The target was a RusA family crossover junction endodeoxyribonuclease from Peptostreptococcaceae.

Target sequence: MRKVKFKIATPVVAKQRPRLGKNGHIYTPTETKVFEQICKLSYKDYYFDKEYIAVKIKFLFEVPKSYSNKKREEALKGNIRPTKADIDNYIKSVLDGLNGVAWSDDRYITAIMAEKVFAEKSEVIVEIENIA

Starting antibody Fv, numbered sequentially along each chain: VH: DVQLQESGPSLVKPSQTLSLTCSVTGDSITFDPWSWIRKFPGNRLEYMGYVGYSGSTGYNPSLKSRISITRDTSKNQYYLDLNSVTTEDTATYYCANDVSGYWGQGTLVTVSA VL: DIVLTQSPATLSVTPGNSVSLSCRASQSIDYGLHWYQQKSHESPRLLIKYATIRESGIPSRFSGSGSGTDFTLSINSVETEDFGMYFCQQVLNPPYTFGGGTKLEIK

Structure prediction before any mutation:
Amino acid sequence: MRKVKFKIATPVVAKQRPRLGKNGHIYTPTETKVFEQICKLSYKDYYFDKEYIAVKIKFLFEVPKSYSNKKREEALKGNIRPTKADIDNYIKSVLDGLNGVAWSDDRYITAIMAEKVFAEKSEVIVEIENIA
Amino acid sequence: DVQLQESGPSLVKPSQTLSLTCSVTGDSITFDPWSWIRKFPGNRLEYMGYVGYSGSTGYNPSLKSRISITRDTSKNQYYLDLNSVTTEDTATYYCANDVSGYWGQGTLVTVSA
Amino acid sequence: DIVLTQSPATLSVTPGNSVSLSCRASQSIDYGLHWYQQKSHESPRLLIKYATIRESGIPSRFSGSGSGTDFTLSINSVETEDFGMYFCQQVLNPPYTFGGGTKLEIK
């Protein structure tokens, strides 16, 4: 049984739908491309080649500076959660960035868990574990 | 807060093994890659190697026959061993998590007869 | 190994003026470049990660740009505490090599 845990040390960018560009070509917005490249550059570990895997993702969002000290404490405890964007779009951007980098194909992801929480710093924590 | 602290000898004789310890607080070393980096006189930085989450290592090829990076997860420490040192290994040695931007304060190791 | 070439080697500037520091990679490293500041007797301080992302706590006068092989660190309105050494590091392929540095000094 092999487990990996690593950090993508940047705020997550939600996956945007591909857009139709000049000359009819389909393209991905620049922000999404940069985030996916950062995911690739963040991964320095075992390659899960055609292995059944479970993926756990924690999306950390910096507590807004406008929060009172009391509200900040509650946010850091997990009693207040980020609600700005749909979590499935965040999941997609991480999976697309790591596909072919951390694992051979995301079809082998058979379990996924994710959460959005407040933290001191905006980043993404990813765990990957093979399933025997 | 994450803090890294190098420890070990400040003076090593040629042909001996240089051994350093990095003690990490505020984060687990079983998370992210953890690196050793050195700075020579004249301000040249050299990436030496890392130990990853799974225990895998990656070493600078220029050091591959002499370097070993290990860890003890129960102590939250990781280690540098550099064999067969010469005076050209005199440098300030840093432990670092360069993904997150955390560096130790550095320790000067002098290799001299 | 990927070679990073920083230019100029020394950059003299009067406080209040703006400067740009260059780092060029021997092959494409995408956005895999970090910028560090190191003052005398201090550890390197991460300024910019992944070419363009300012690290938390770094003043907004610092910014990074570029991708591929050509990268720039810009400092708008240089302050006296900014003088020191600046290094780039590539983080795409091991060994994660550093540039030779640029010394920023008072004119």

All structures and binding outcomes described here were computed, and none was measured.

## Step 1: Heavy-chain Tyr53 and Ser54

The first step made heavy-chain Tyr53→Leu + Ser54→Ala in CDR-H2. Tyr53 had lain along the target strand at Lys3, Val4 and Lys5, and both residues had hydrogen-bonded to target Asp45. The result was a large predicted loss, and the starting design remained the baseline. The variant could not be placed reliably. Removing the serine hydroxyl, a natural partner for a carboxylate, may have contributed, but the swaps were not separated.

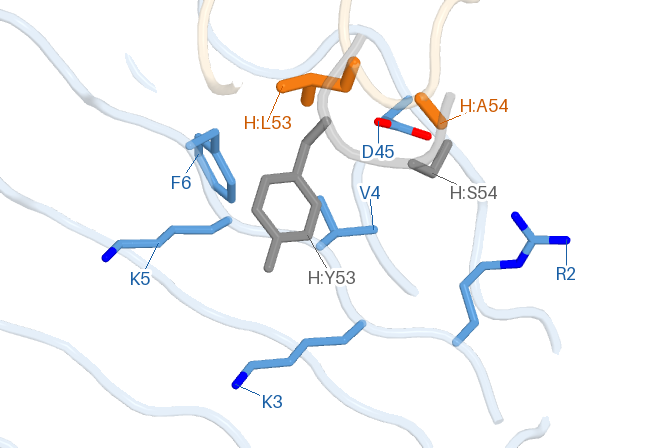
Heavy-chain Tyr53→Leu + Ser54→Ala near target Lys3, Val4, Lys5 and Asp45, with old side chains gray, new ones orange and target residues blue. Each close-up shows one of several predicted models, with close polar atoms joined by dashes; a bond that most other predictions lack is treated as absent in the text.

## Step 2: Heavy-chain Ser54 and light-chain Asp30

Heavy-chain Ser54→Thr + light-chain Asp30→Asn altered the same partner of Asp45 and a residue that only grazed target Gln37 and Lys40. Binding was predicted to be far worse, and both swaps were discarded. No dependable arrangement emerged to explain why. Threonine retains a hydroxyl, so if position 54 was responsible, its added methyl branch may have been the difficulty.

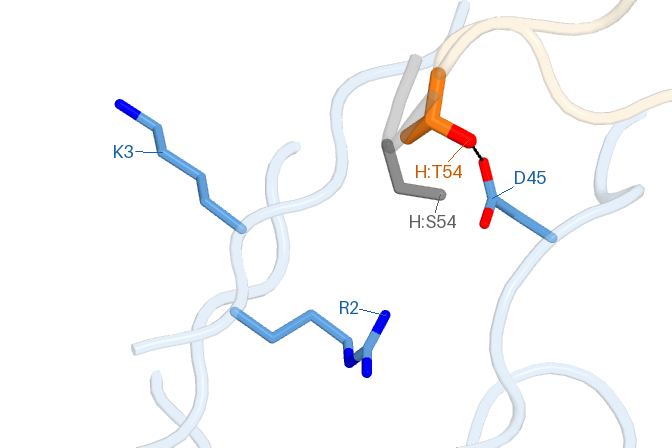
Heavy-chain Ser54→Thr beside target Arg2, Lys3 and Asp45.

## Step 3: Heavy-chain Tyr50 and Ser54

In heavy-chain Tyr50→Lys + Ser54→Pro, the tyrosine had brushed target Lys44, while the serine had held Asp45 through backbone and side chain. The modelled interface deteriorated severely, so the baseline stood. Although the geometry was uncertain, either swap could be implicated: proline has neither a backbone NH nor a hydroxyl, and lysine could bring positive charge toward Lys44.

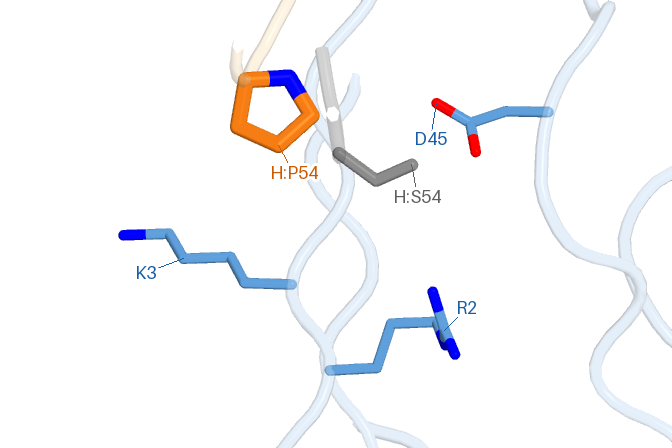
Heavy-chain Ser54→Pro with target Arg2, Lys3 and Asp45.

## Step 4: Light-chain Lys49 and Ser56

Light-chain Lys49→Phe + Ser56→Glu replaced a framework lysine that hydrogen-bonded to the backbone of target Ala9 and a serine at the fringe of Lys121. The predicted effect was strongly negative, and the pair was dropped. There was no trustworthy complex to inspect. A phenyl ring cannot reproduce the lysine's hydrogen bond, which offered one plausible cause.

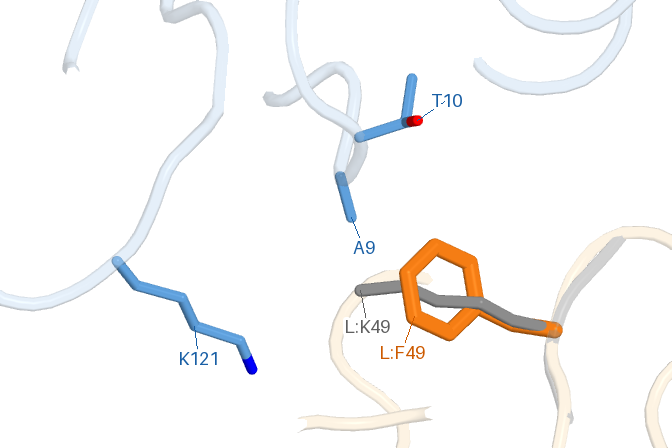
Light-chain Lys49→Phe, laid onto the earlier pose, near target Ala9, Thr10 and Lys121.

## Step 5: Heavy-chain Gly52

The lone swap heavy-chain Gly52→Thr added a side chain where there had been only marginal contact with target Asp45. It gave a predicted gain and became the baseline. Thr52 rested against Lys44 and Asp45 and hydrogen-bonded to the latter. Heavy-chain Ser56 also bonded to Asp45, heavy-chain Asp32 settled against Lys7, and light-chain Tyr96 bonded to Lys44. Threonine probably filled vacant space while offering the carboxylate a suitable donor.

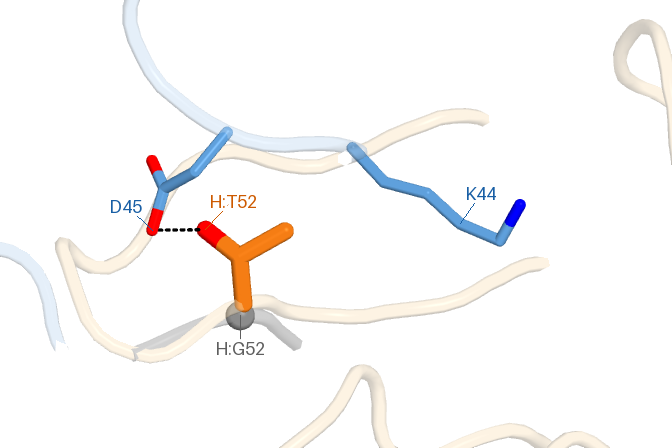
Heavy-chain Gly52→Thr at target Lys44 and Asp45.

## Step 6: Light-chain Gly32

Light-chain Gly32→Asp changed another glycine, this one just within reach of Leu41 on the target helix. The variant was predicted to bind worse and was not kept. Aspartate made little contact itself, while light-chain Leu92 lost its hold on Leu41 and Tyr96 its hydrogen bond to Lys44. A carboxylate beside a hydrophobic side chain was probably a poor fit that disturbed its neighbours.

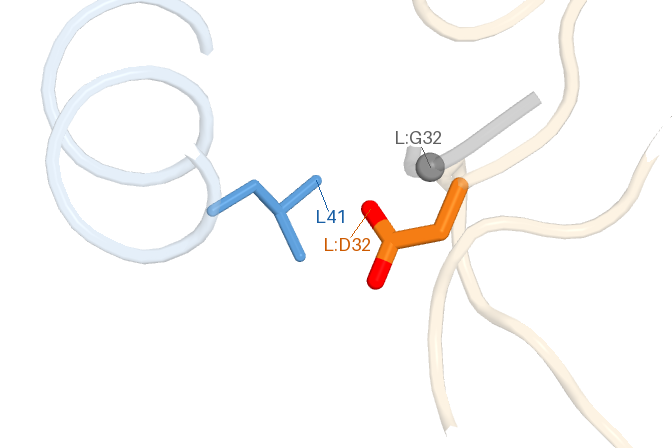
Light-chain Gly32→Asp next to target Leu41.

## Step 7: Light-chain Tyr31

Light-chain Tyr31→Lys removed a ring that had leaned on target Val34. The predicted effect was negligible, leaving the baseline unchanged. Lysine only skimmed Gln37 and Leu41, and light-chain Asp30 drew away from Gln37. The aromatic contact therefore appeared dispensable.

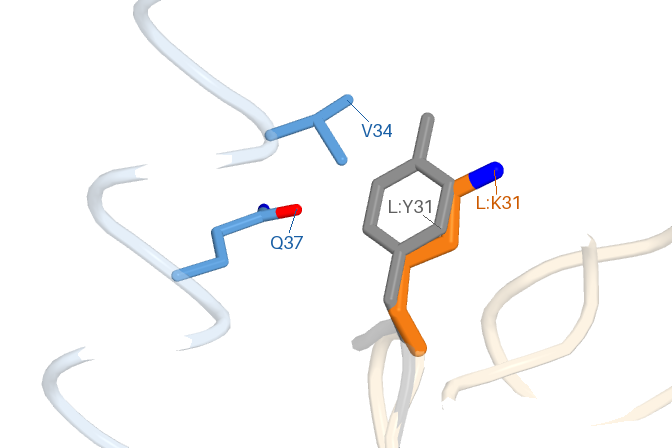
Light-chain Tyr31→Lys near target Val34 and Gln37.

## Step 8: Position 53 in both chains

Heavy-chain Tyr53→Phe + light-chain Ile53→Leu were conservative swaps. The tyrosine had covered target Lys3, Val4 and Lys5, and the isoleucine had lightly met Thr10 and Ile38. The modelled interface held level, and neither was adopted. Phenylalanine kept only the Val4 contact, while leucine behaved like isoleucine. Heavy-chain Ser56 lost its bond to Asp45, and light-chain Lys49 approached the like-charged Lys121. The tyrosine hydroxyl seemed to matter little.

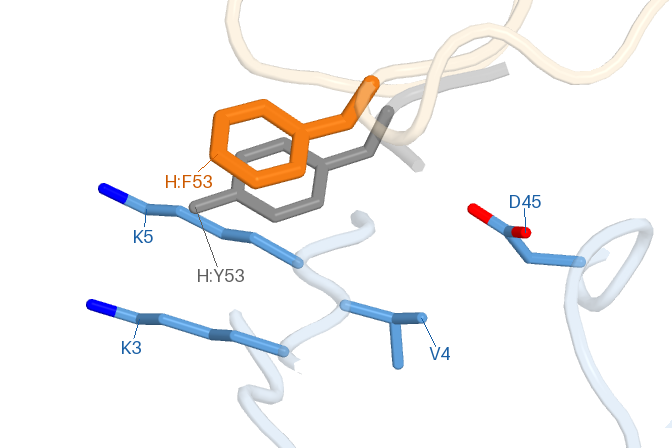
Heavy-chain Tyr53→Phe alongside target Lys3, Val4, Lys5 and Asp45.

## Step 9: Position 31 in both chains

Heavy-chain Phe31→Thr + light-chain Tyr31→Ile exchanged aromatic residues for smaller, branched ones. The phenylalanine had contacted target Lys5, Lys7 and Ile125, and the tyrosine Val34. The modelled interface improved, and both swaps entered the baseline. Thr31 retained the Lys7 contact, and Ile31 lay against Gln37, which light-chain Asp30 released. Less bulk may have eased the fit, but the contacts did not clearly explain the result or identify the responsible swap.

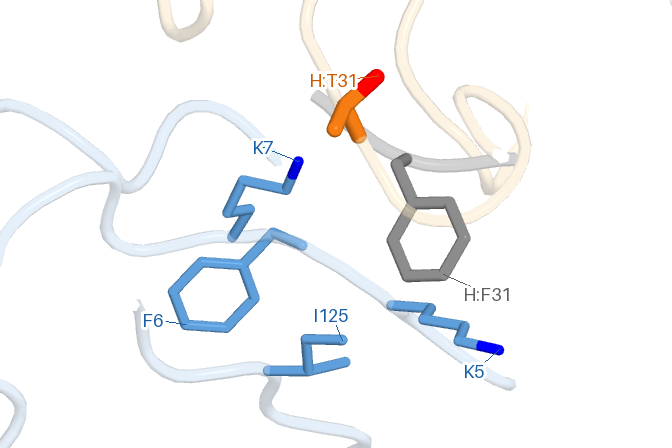
Heavy-chain Phe31→Thr with target Lys5, Phe6, Lys7 and Ile125.

## Step 10: Heavy-chain Ser54

Heavy-chain Ser54→Arg changed this hydrogen-bond partner of target Asp45 in isolation. A predicted loss followed, and serine was retained. Arginine reached Arg2, Val4 and Asp45, but gave up the hydrogen bonds and brought its charge close to Arg2. Heavy-chain Ser56 also released Asp45, and Thr52 left Lys44. Repulsion and disruption of the polar network probably outweighed the added surface.

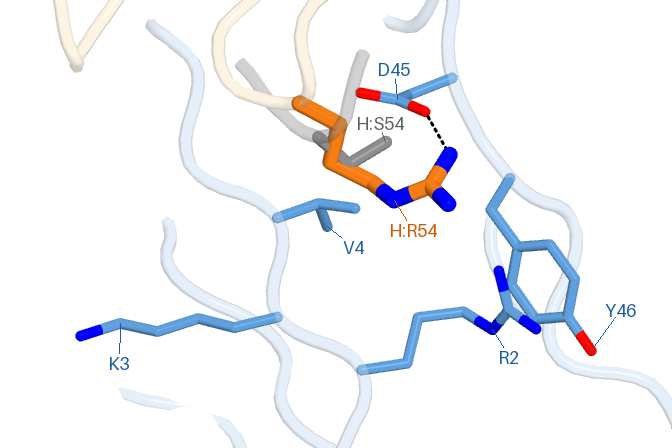
Heavy-chain Ser54→Arg among target Arg2, Lys3, Val4, Asp45 and Tyr46.

## Step 11: Heavy-chain Ser100, light-chain Tyr50 and Leu92

This step combined heavy-chain Ser100→Asn + light-chain Tyr50→Asn + light-chain Leu92→Phe. The serine had scarcely reached target Lys7, the tyrosine had covered Ile38 and Leu41, and the leucine had adjoined Leu41. The predicted effect was negative, so all were rejected. Asn100 brushed Ala9, Asn50 made only faint helix contacts, and Phe92 lay against Lys40. The salt bridge from light-chain Glu55 to Lys121 also disappeared. Uncovering the helix's hydrophobic patch was a likely, though unisolated, cause.

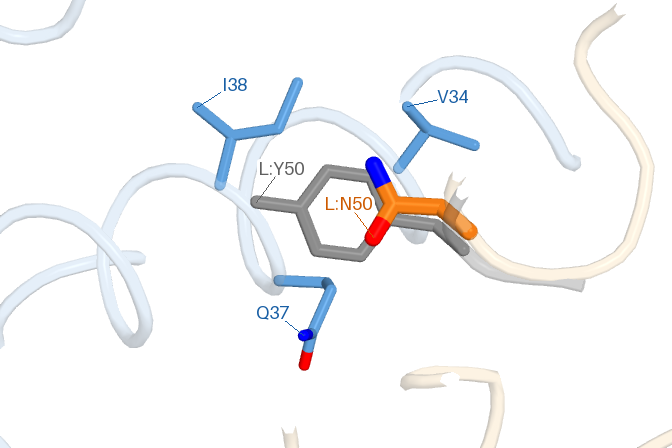
Light-chain Tyr50→Asn, with the old binder laid onto the new pose, near target Val34, Gln37 and Ile38.

## Step 12: Heavy-chain Tyr50 and Val99

Heavy-chain Tyr50→Trp + Val99→Ile enlarged a residue now resting on target Lys44 and another at the edge of Lys7 and Ala9. This variant was predicted to bind worse and was set aside. Ile99 reached Lys44, but Trp50 hardly met it and heavy-chain Thr52 lost contact with it. The space around this lysine may have been too tight for the extra bulk.

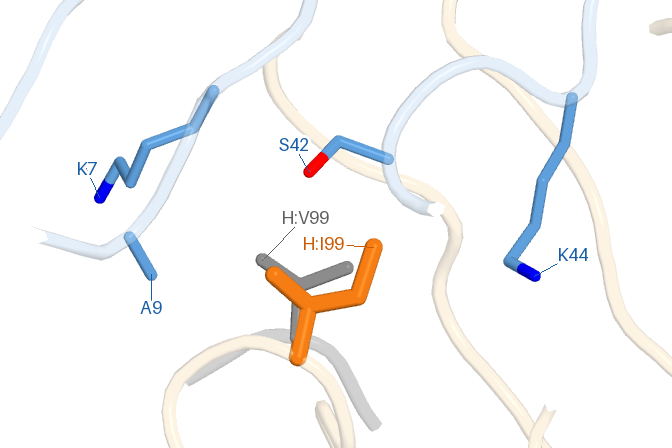
Heavy-chain Val99→Ile with target Lys7, Ala9, Ser42 and Lys44.

## Step 13: Heavy-chain Asp32 and Tyr53

Before heavy-chain Asp32→Tyr + Tyr53→Phe, the aspartate lay against target Phe6 and near the like-charged Asp45, while the tyrosine ran along Lys3 to Lys5. The modelled interface deteriorated sharply, and the baseline was kept. The binder shifted, placing Tyr32 on Ala9 and Phe53 among Lys5, Phe6, Tyr43 and Asp45. The light chain gained contacts at Lys33 and Val34 but lost its links to Ala9 and Lys121, and heavy-chain Thr52 no longer rested on Asp45. Because Phe53 had been tolerated in step 8, the bulk of Tyr32 was the likelier cause.

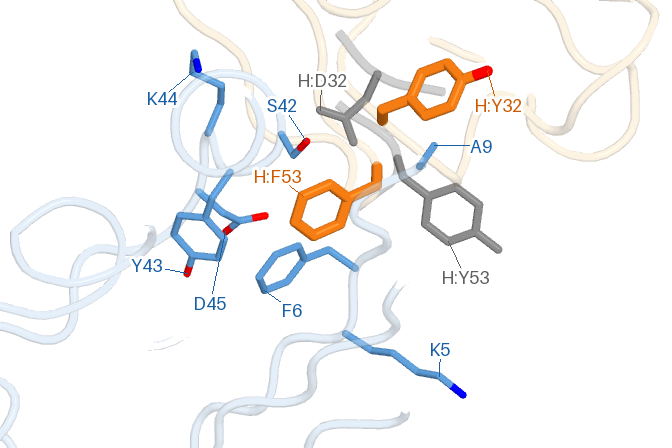
Heavy-chain Asp32→Tyr + Tyr53→Phe, with the old binder laid onto the new pose, near target Lys5, Phe6, Ala9, Tyr43 and Asp45.

## Step 14: Heavy-chain Thr31

Heavy-chain Thr31→Glu put an acid where threonine had touched target Lys7. Predicted binding was essentially unchanged, and threonine stayed. Glutamate lay along Lys5, formed a salt bridge with it and made a backbone hydrogen bond to Phe6. The cost of stripping water from the charged groups may have offset these attractions.

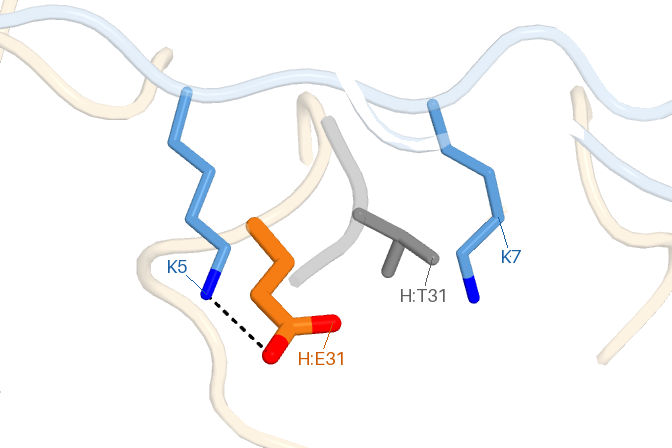
Heavy-chain Thr31→Glu beside target Lys5 and Lys7.

## Step 15: Heavy-chain Thr30 and Tyr53

Heavy-chain Thr30→Asp + Tyr53→Ser changed a residue that grazed target Lys5 and the ring covering Lys3 to Lys5. The predicted effect was positive, and the pair was carried forward. Asp30 remained peripheral, whereas Ser53 sat against Lys5 and hydrogen-bonded to its backbone and to Asp45. Heavy-chain Val99 met Lys7 and light-chain Tyr50 bonded to Ser42, although heavy-chain Thr52 left Lys44. A short hydroxyl side chain plausibly linked strand and loop in a way that leucine and the aromatics could not, but Asp30 may also have helped near this basic strand.

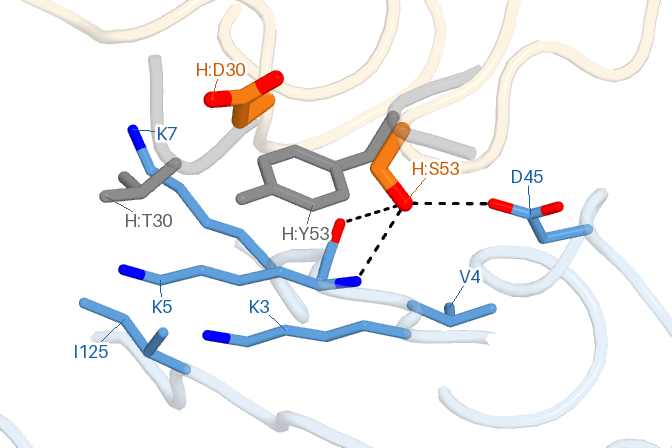
Heavy-chain Thr30→Asp + Tyr53→Ser near target Lys3, Val4, Lys5, Lys7 and Asp45.

## Step 16: Heavy-chain Ser100, light-chain Asp30 and Leu92

In heavy-chain Ser100→Gly + light-chain Asp30→Tyr + light-chain Leu92→Ala, the old residues had respectively skirted target Lys121, hydrogen-bonded to Gln37 and leaned on Leu41. Together the swaps produced a predicted gain and formed the new baseline. Tyr30 lay against Gln37, Ala92 only brushed Leu41, and Gly100 had no persistent contact. In the heavy chain, Asp98 formed a salt bridge with Lys44, Thr52 returned to that lysine, and Val99 met Ala9, while Thr31 and Asp32 lost some strand contacts. The smaller residues may have let CDR-H3 settle differently, though no swap could be credited alone.

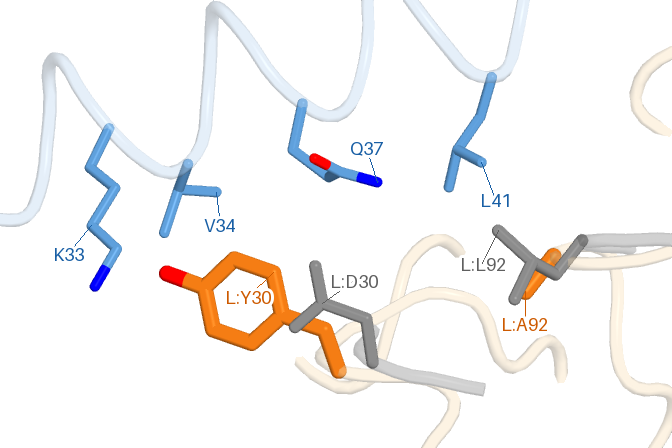
Light-chain Asp30→Tyr + Leu92→Ala with target Lys33, Val34, Gln37 and Leu41.

## Step 17: Heavy-chain Thr52 and light-chain Tyr96

Heavy-chain Thr52→Glu + light-chain Tyr96→Val altered residues that both lay against target Lys44, the threonine also contacting and hydrogen-bonding to Asp45. The predicted loss was large, and the swaps were abandoned. Glutamate still touched both residues but set its charge beside Asp45, which also lost its bond from heavy-chain Ser56. Valine made no lasting contact, and light-chain Ser56 newly met Lys121. Repulsion and the loss of aromatic cover on Lys44 may both have contributed.

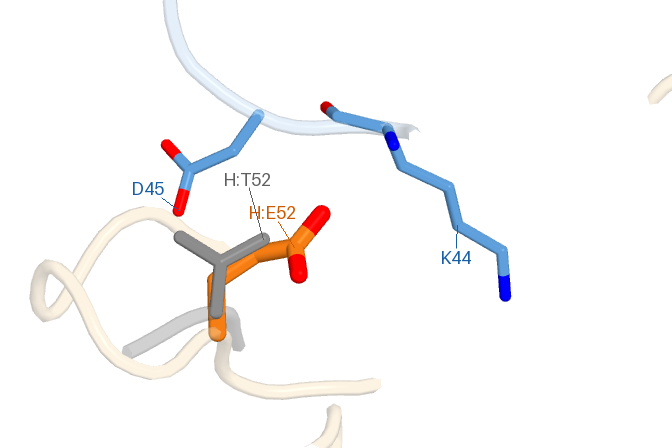
Heavy-chain Thr52→Glu at target Lys44 and Asp45.

## The resulting design and the target's preferences

The best design was that of step 16, which had a confidently modelled interface and was predicted to bind far better than the start. It carried heavy-chain Thr30→Asp + Phe31→Thr + Gly52→Thr + Tyr53→Ser + Ser100→Gly and light-chain Asp30→Tyr + Tyr31→Ile + Leu92→Ala.

Final sequence: VH: DVQLQESGPSLVKPSQTLSLTCSVTGDSIDTDPWSWIRKFPGNRLEYMGYVTSSGSTGYNPSLKSRISITRDTSKNQYYLDLNSVTTEDTATYYCANDVGGYWGQGTLVTVSA VL: DIVLTQSPATLSVTPGNSVSLSCRASQSIYIGLHWYQQKSHESPRLLIKYATIRESGIPSRFSGSGSGTDFTLSINSVETEDFGMYFCQQVANPPYTFGGGTKLEIK

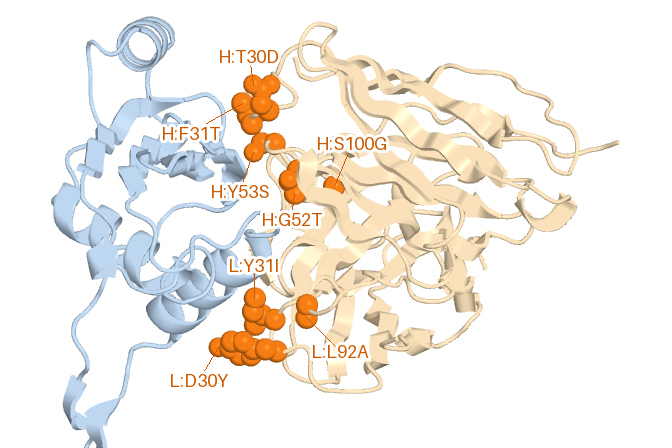
The whole final complex, with the target pale blue, the binder pale orange and side chains differing from the start as orange spheres.

The predictions favored small hydroxyl residues around target Asp45, supplied by heavy-chain Thr52, Ser53, Ser54 and Ser56. Neighbouring Lys44 suited aromatic cover from heavy-chain Tyr50 and light-chain Tyr96, together with a salt bridge from heavy-chain Asp98. Along Lys5 and Lys7, compact polar or acidic residues were preferred, namely heavy-chain Asp27, Thr31 and Asp32, although an added salt bridge brought no predicted benefit.

On the helix, the models favored light-chain Tyr50 over Ile38 and Leu41, with Tyr30 and Ile31 against Gln37. They also favored retaining light-chain Lys49 as a donor to the Ala9 backbone and Glu55 opposite Lys121. The changes to avoid, on this predicted evidence and often from combined swaps, were replacing heavy-chain Ser54, adding bulk at heavy-chain 32 or around Lys44, and placing an acid beside Leu41 or at heavy-chain 52, next to Asp45.